The binder covers a surface of ribonuclease P protein component from Planctomycetaceae made of exposed strands, neighboring helices and loops, where hydrophobic side chains lie among arginines and lysines. The starting design, an 81-residue minibinder, meets it mainly with its first and third helices.

Target: MLDHSSMKTKSANSSTENSTGESQRFTRAQRLRSGRDFERVYARKLRAGNEHLLIFADRSPTQTTRIGLSVSRKNGNSVIRHRIRRLLKEAFRLAQHDIPEGIDMILIPRPGSNSTVLDYQKALVSLSRKLTRRIASD

Starting binder: QNENEIDYENPIVQKFLDLFGDLFVAALKSPEAAEKIYKKLNKKLRKNGKKISKASYEWIKDESESIIDHAEDMKKEYKQQ

All structures here are computer models, and every binding outcome is a prediction from them, not a measurement. Each mutant is built on and compared with the template, the best design so far.

## Mutant 1: D18Q

Q: Binder Asp18, in helix 1, packs against target Lys45 and forms a salt bridge with Arg47. After D18Q, how well is the binder predicted to bind?

A: Probably less well than before. The model cannot place the mutant reliably. Glutamine removes a negative charge beside two positive residues, a likely cost.

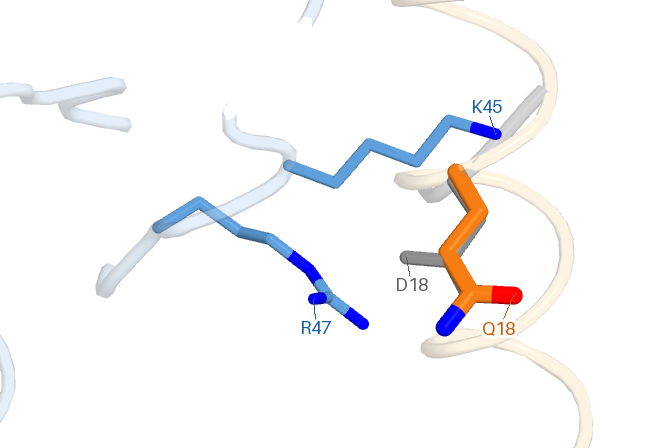
D18Q laid onto the earlier pose near target Lys45 and Arg47, with the old side chain gray, the new one orange and target residues blue. The close-ups each come from a single predicted structure, whose polar contacts are dashed; a bond that most other predictions lack is treated as absent in the text.

## Mutant 2: H70E

Q: Binder His70, in helix 3, rests on target Phe38 and hydrogen-bonds to target Ser70. Should H70E hold on as well as the template?

A: No, it is predicted to hold on less well. Its pose is uncertain, but a charged carboxylate plausibly makes a poor neighbor for the phenylalanine ring.

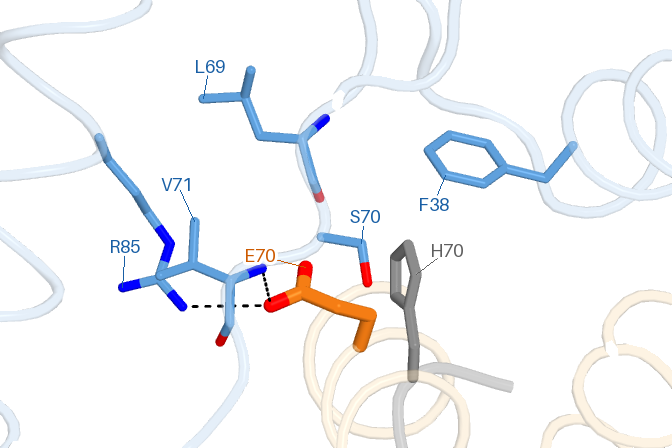
H70E with target Phe38, Leu69 and Ser70.

## Mutant 3: F24M+W59F

Q: Binder Phe24 lies against target Phe38, Glu39 and Tyr42, while binder Trp59 touches Leu54 on a target strand. Is F24M+W59F a poorer binder in the model?

A: No, it is predicted to be better, and becomes the template. Met24 keeps Phe38 and Tyr42, and Phe59 reaches Leu54, Ile108 and Pro111. Binder Glu63 gains a hydrogen bond to target Ser70, while binder Tyr8 loses one to Asn50. The slimmer side chains may settle more easily, though neither can be credited alone.

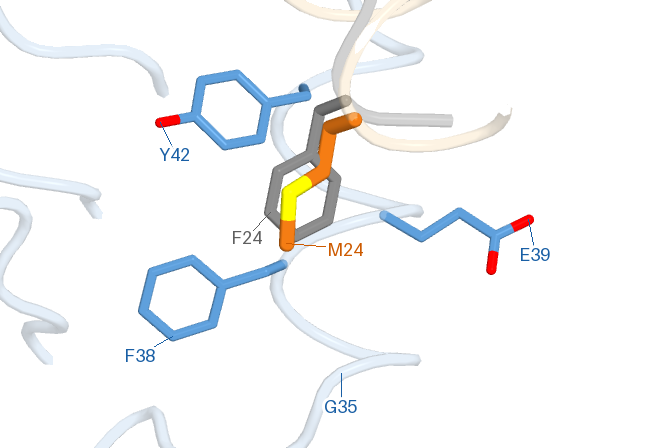
F24M with target Phe38, Glu39 and Tyr42.

## Mutant 4: D18N

Q: Binder Asp18 still pairs with target Arg47 and touches Lys45. Should D18N be expected to bind worse than the template?

A: Yes, the prediction is worse. Asn18 hydrogen-bonds to Arg47, but the salt bridge and Lys45 contact disappear. Asparagine is nearly the same shape as aspartate, so both amide substitutions point to the charge mattering.

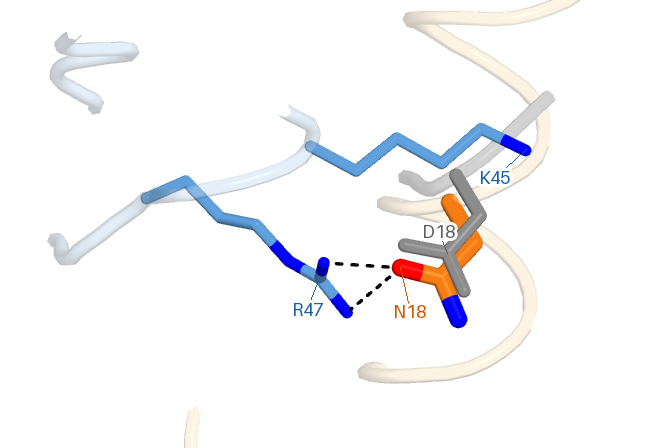
D18N with target Lys45 and Arg47.

## Mutant 5: I6Q

Q: Binder Ile6, in the opening loop, leans on target Arg110. How does predicted binding look after I6Q?

A: Probably weaker than before. Gln6 finds no lasting partner, and binder Asn4 loses its backbone hydrogen bond to Arg110, although binder Phe59 now touches that arginine. Isoleucine may anchor the loop against arginine's hydrocarbon stem.

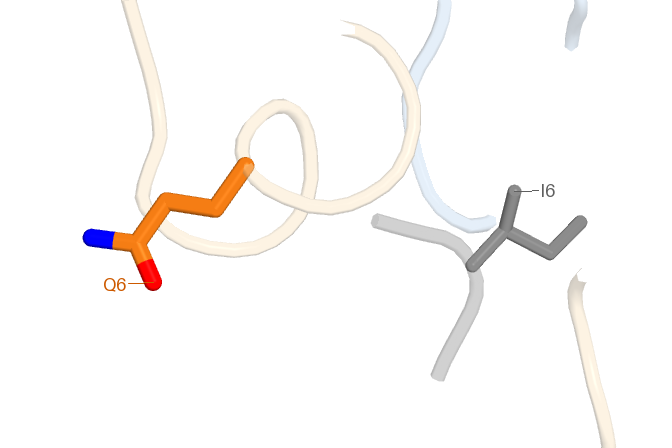
I6Q with the old binder laid onto the new pose and no target residue close enough to draw.

## Mutant 6: L28Y

Q: Binder Leu28 sits against Gly35 on a target helix. Does the modeled L28Y mutant keep as good a grip?

A: No, its predicted grip is weaker. Tyr28 reaches target Phe38, Glu39 and Tyr42, but the pose shifts, parting binder Tyr8 from Leu54 and Met24 from Phe38. The ring seems too bulky for the original fit.

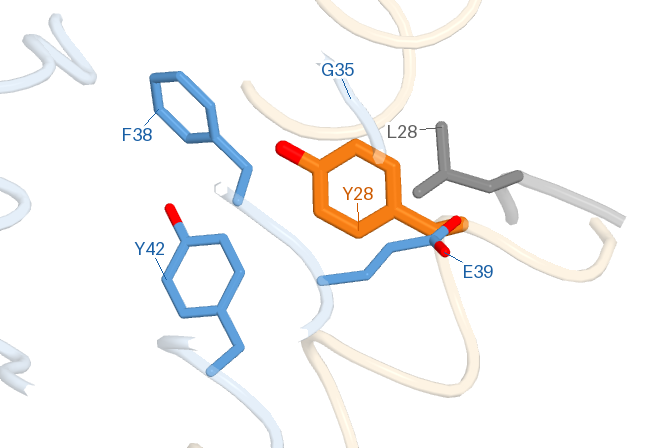
L28Y with target Gly35, Phe38, Glu39 and Tyr42.

## Mutant 7: M24Y

Q: Binder Met24 nestles against target Phe38 and Tyr42. Is M24Y predicted to be a poorer binder than the template?

A: Yes, a poorer one. Tyr24 adds target Glu39, much like the original phenylalanine, but binder Leu28 leaves Gly35 and Phe59 leaves Ile108. A flexible chain may accommodate the surrounding contacts better than a rigid ring.

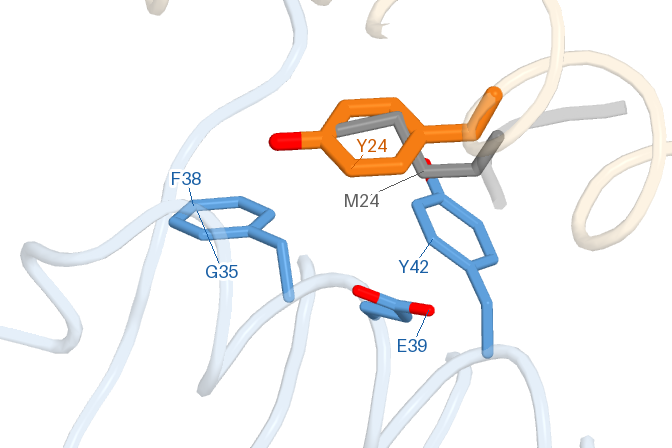
M24Y with target Gly35, Phe38, Glu39 and Tyr42.

## Mutant 8: K15R+S66F

Q: Binder Lys15 has no regular target partner, and binder Ser66 touches Ser72 in a target loop. Should K15R+S66F bind worse?

A: Yes, far worse by prediction, and no dependable pose emerges. A large nonpolar ring could fit badly against this polar loop, but the two substitutions cannot be separated.

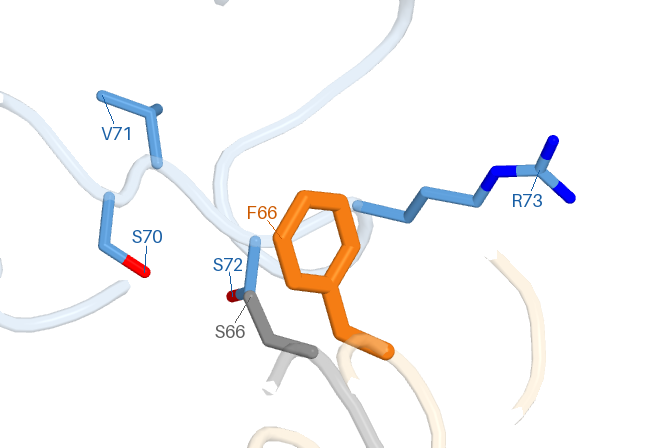
S66F with target Ser70, Val71, Ser72 and Arg73.

## Mutant 9: H70E

Q: In the current template, binder His70 contacts target Phe38 and Ser70 without the earlier hydrogen bond. After H70E here, what binding is expected?

A: Probably weaker binding. Glu70 only grazes target Phe38, Leu69 and Ser70, and a new hydrogen bond from binder Tyr78 to the Arg33 backbone evidently does not compensate. Again, the site seems unsuited to a negative charge.

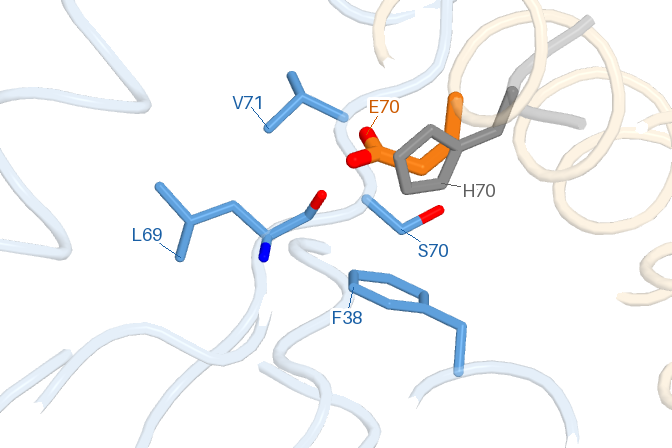
H70E with target Phe38, Leu69, Ser70 and Val71.

## Mutant 10: M74L

Q: Binder Met74, in helix 3, covers target Gly35 and Phe38. Is M74L expected to hold on as well as before?

A: Yes, and the prediction is even better, making this the template. Leu74 keeps both partners, and binder His70 regains its hydrogen bond to target Ser70, though binder Met24 loses Phe38 and Leu28 loses Gly35. Less flexible leucine may cover the same patch while giving up less freedom.

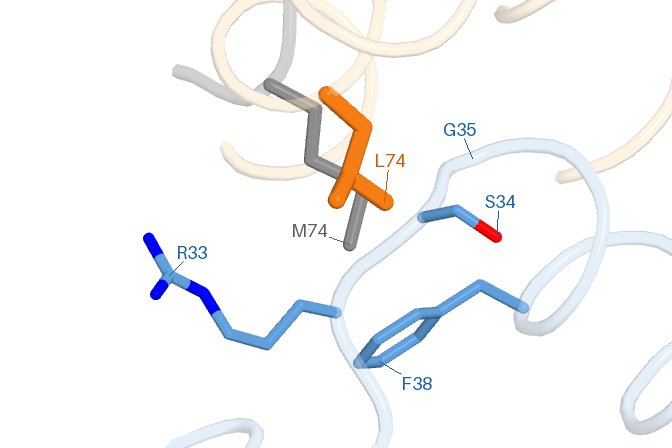
M74L with target Arg33, Ser34, Gly35 and Phe38.

## Mutant 11: F59I+Q81F

Q: Binder Phe59 spans target Leu54, Ile108 and Pro111, while the binder's last residue, Gln81, has no stable contact. Does F59I+Q81F make a poorer binder in the model?

A: Yes, it is predicted to be far poorer. Ile59 touches Leu54 and Arg110 but misses Ile108 and Pro111, and Phe81 meets Arg33. Binder Tyr8, Leu17 and Leu28 each lose a contact. Isoleucine may underfill the hydrophobic patch, but Q81F could share the blame.

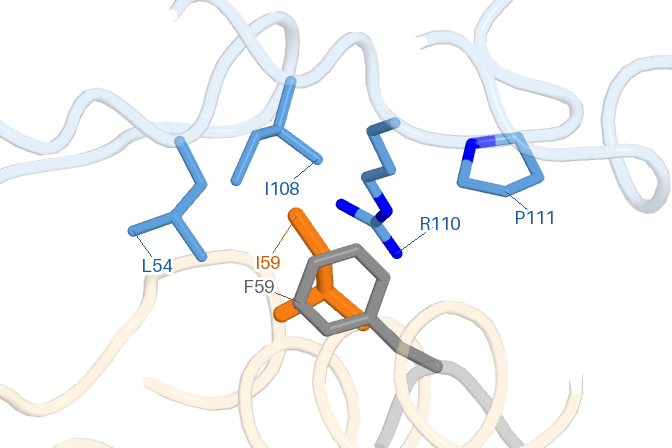
F59I with target Leu54, Ile108, Arg110 and Pro111.

## Mutant 12: S66Q

Q: Binder Ser66 lies against target Ser72. Should S66Q be expected to fall behind the template?

A: No, it is predicted to bind far better and takes over as template. Gln66 keeps Ser72 and adds a hydrogen bond to target Ser70, while binder Val25 lets go of Glu39. Glutamine apparently combines the reach serine lacks with a polar tip suited to these hydroxyls.

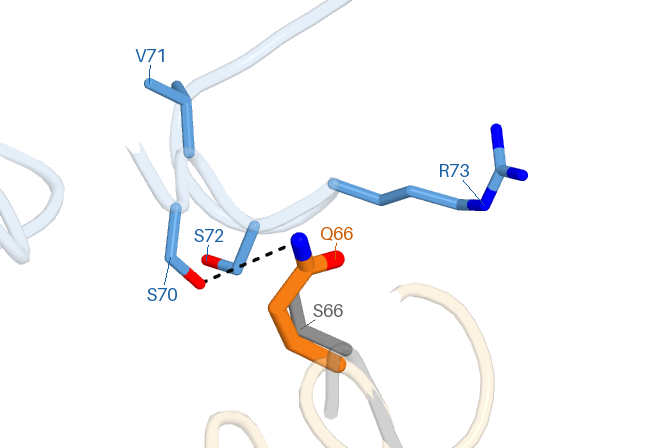
S66Q with target Ser70, Val71, Ser72 and Arg73.

## Mutant 13: E77A

Q: Binder Glu77, late in helix 3, just brushes target Arg33. After E77A, how well is the binder likely to bind?

A: Much less well, according to the prediction. Ala77 makes no steady contact, and binder Gln66 and His70 lose their hydrogen bond and packing, respectively, with target Ser70. So faint an original contact hardly explains the drop, though longer-range attraction to this positive surface may contribute.

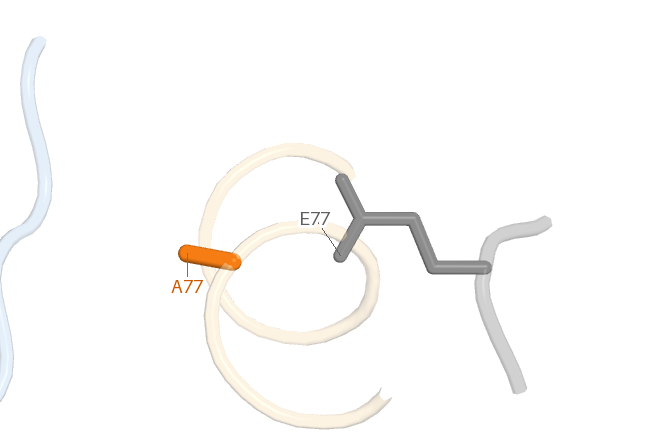
E77A with the old binder laid onto the new pose and no target residue near enough to draw.

## Mutant 14: D62E

Q: Binder Asp62 packs against target Lys74 and forms a salt bridge with it. Should D62E hold the target just as well?

A: No, the predicted hold is weaker. Glu62 still touches Lys74, but the salt bridge is gone. The extra carbon probably puts the same charge in a less useful place.

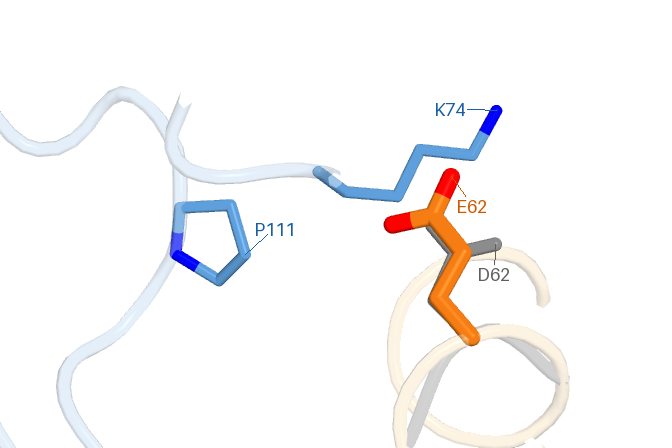
D62E with target Lys74 and Pro111.

## Mutant 15: E63Q

Q: Binder Glu63 rests on Ile108 in a target strand. Is E63Q expected to be a poorer binder?

A: No, it is predicted to be better, and is the new template. Gln63 keeps Ile108, and binder Asp62 gains a hydrogen bond to target Ser72. A neutral amide is likely easier to tuck against isoleucine than a charge.

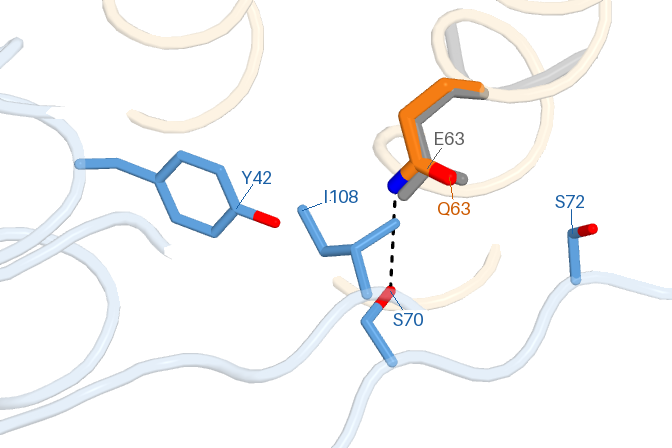
E63Q with target Tyr42, Ser70, Ser72 and Ile108.

## Mutant 16: Y38F+H70Q

Q: Binder Tyr38, in helix 2, has no steady target contact, while binder His70 touches target Phe38 and Ser70. Should Y38F+H70Q bind worse in the model?

A: Yes, it is predicted to bind worse. The binder's new Phe38 also lacks a target partner. Gln70 keeps histidine's contacts and hydrogen-bonds to target Ser70 and the Leu69 backbone, but binder Gln14 and Gln66 lose their side-chain hydrogen bonds to Arg47 and Ser70. This mutant alone cannot show which substitution is responsible.

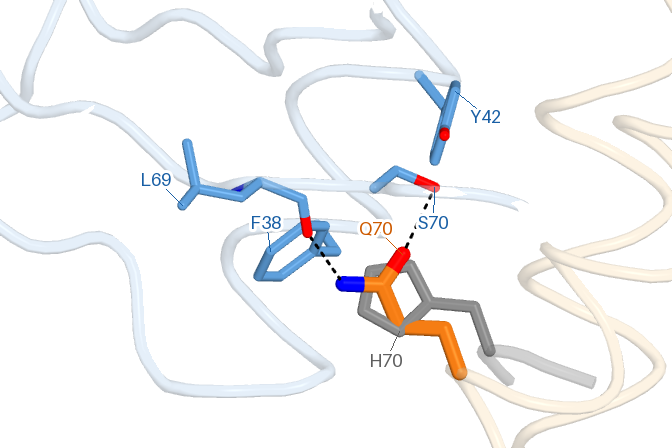
H70Q with target Phe38, Tyr42, Leu69 and Ser70.

## Mutant 17: G21A

Q: Binder Gly21, in helix 1, lightly touches target Tyr42 and Lys45. After G21A, how does the modeled binding compare?

A: It is probably weaker. Ala21 packs against both, but binder Gln66 loses its hydrogen bond to Ser70, His70 leaves Phe38 and Leu74 leaves Gly35. Even a methyl group may act as a wedge here, improving helix 1 packing at the expense of helix 3.

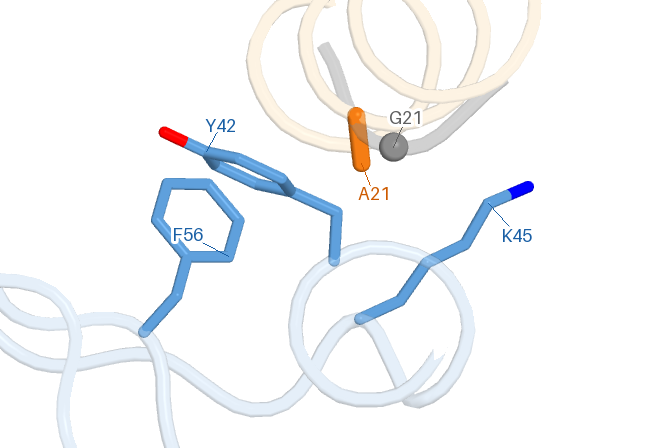
G21A with target Tyr42, Lys45 and Phe56.

## Mutant 18: H70Q

Q: Binder His70 sits against target Phe38 and Ser70. With H70Q alone, should the binder hold on as well as before?

A: Yes, about as well by prediction, so the template stays. Gln70 keeps both contacts and hydrogen-bonds to target Ser70 and the Leu69 backbone, with no net gain. This suggests that Y38F caused the loss in the paired mutant, perhaps through the binder's own fold.

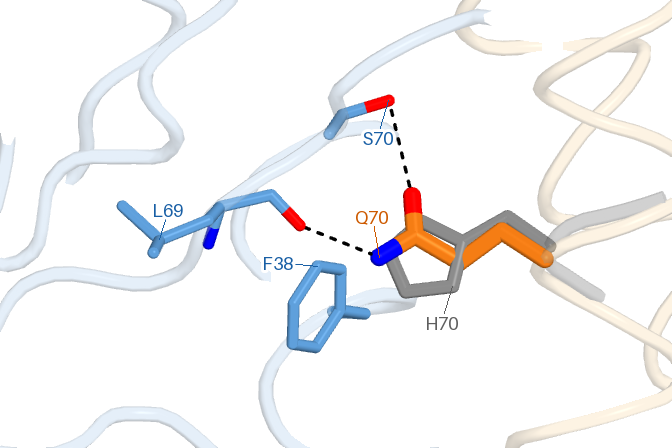
H70Q with target Phe38, Leu69 and Ser70.

## The final design

The best design is mutant 15, carrying F24M+W59F+E63Q+S66Q+M74L. It has a confidently modeled interface and is predicted to bind far better than the start.

Final binder: QNENEIDYENPIVQKFLDLFGDLMVAALKSPEAAEKIYKKLNKKLRKNGKKISKASYEFIKDQSEQIIDHAEDLKKEYKQQ

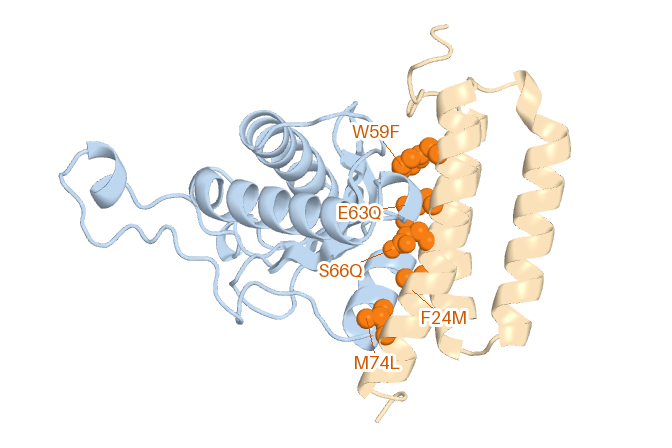
The final complex, with the target pale blue, the binder pale orange and side chains that differ from the start as orange spheres.

## What this target wants

The predictions favor hydrophobic side chains that fit without crowding: binder Phe59 over target Leu54, Ile108 and Pro111, Met24 against Tyr42, Leu74 over Gly35 and Phe38, and Ile6 on Arg110. Binder Tyr8, Leu17 and Phe20, never varied, also cover the strands. Tyrosine at binder position 24 or 28 is disfavored, as is alanine in place of Gly21.

Near target Ser70, Ser72 and Ile108, the predictions favor neutral polar residues: glutamine at binder positions 63 and 66, and histidine or glutamine at 70. Glutamate is best avoided at 63 and 70.

Beside the target's positive residues, they favor keeping the acids: binder Asp18 at Arg47, Asp62 at Lys74 and, for less clear reasons, Glu77 near Arg33. Binder Asp22, Glu58 and Asp69 add untested salt bridges to Lys45, Lys74 and Arg73. Avoid neutralizing Asp18 or Glu77, lengthening Asp62, or adding local contacts that disturb the rest of the interface.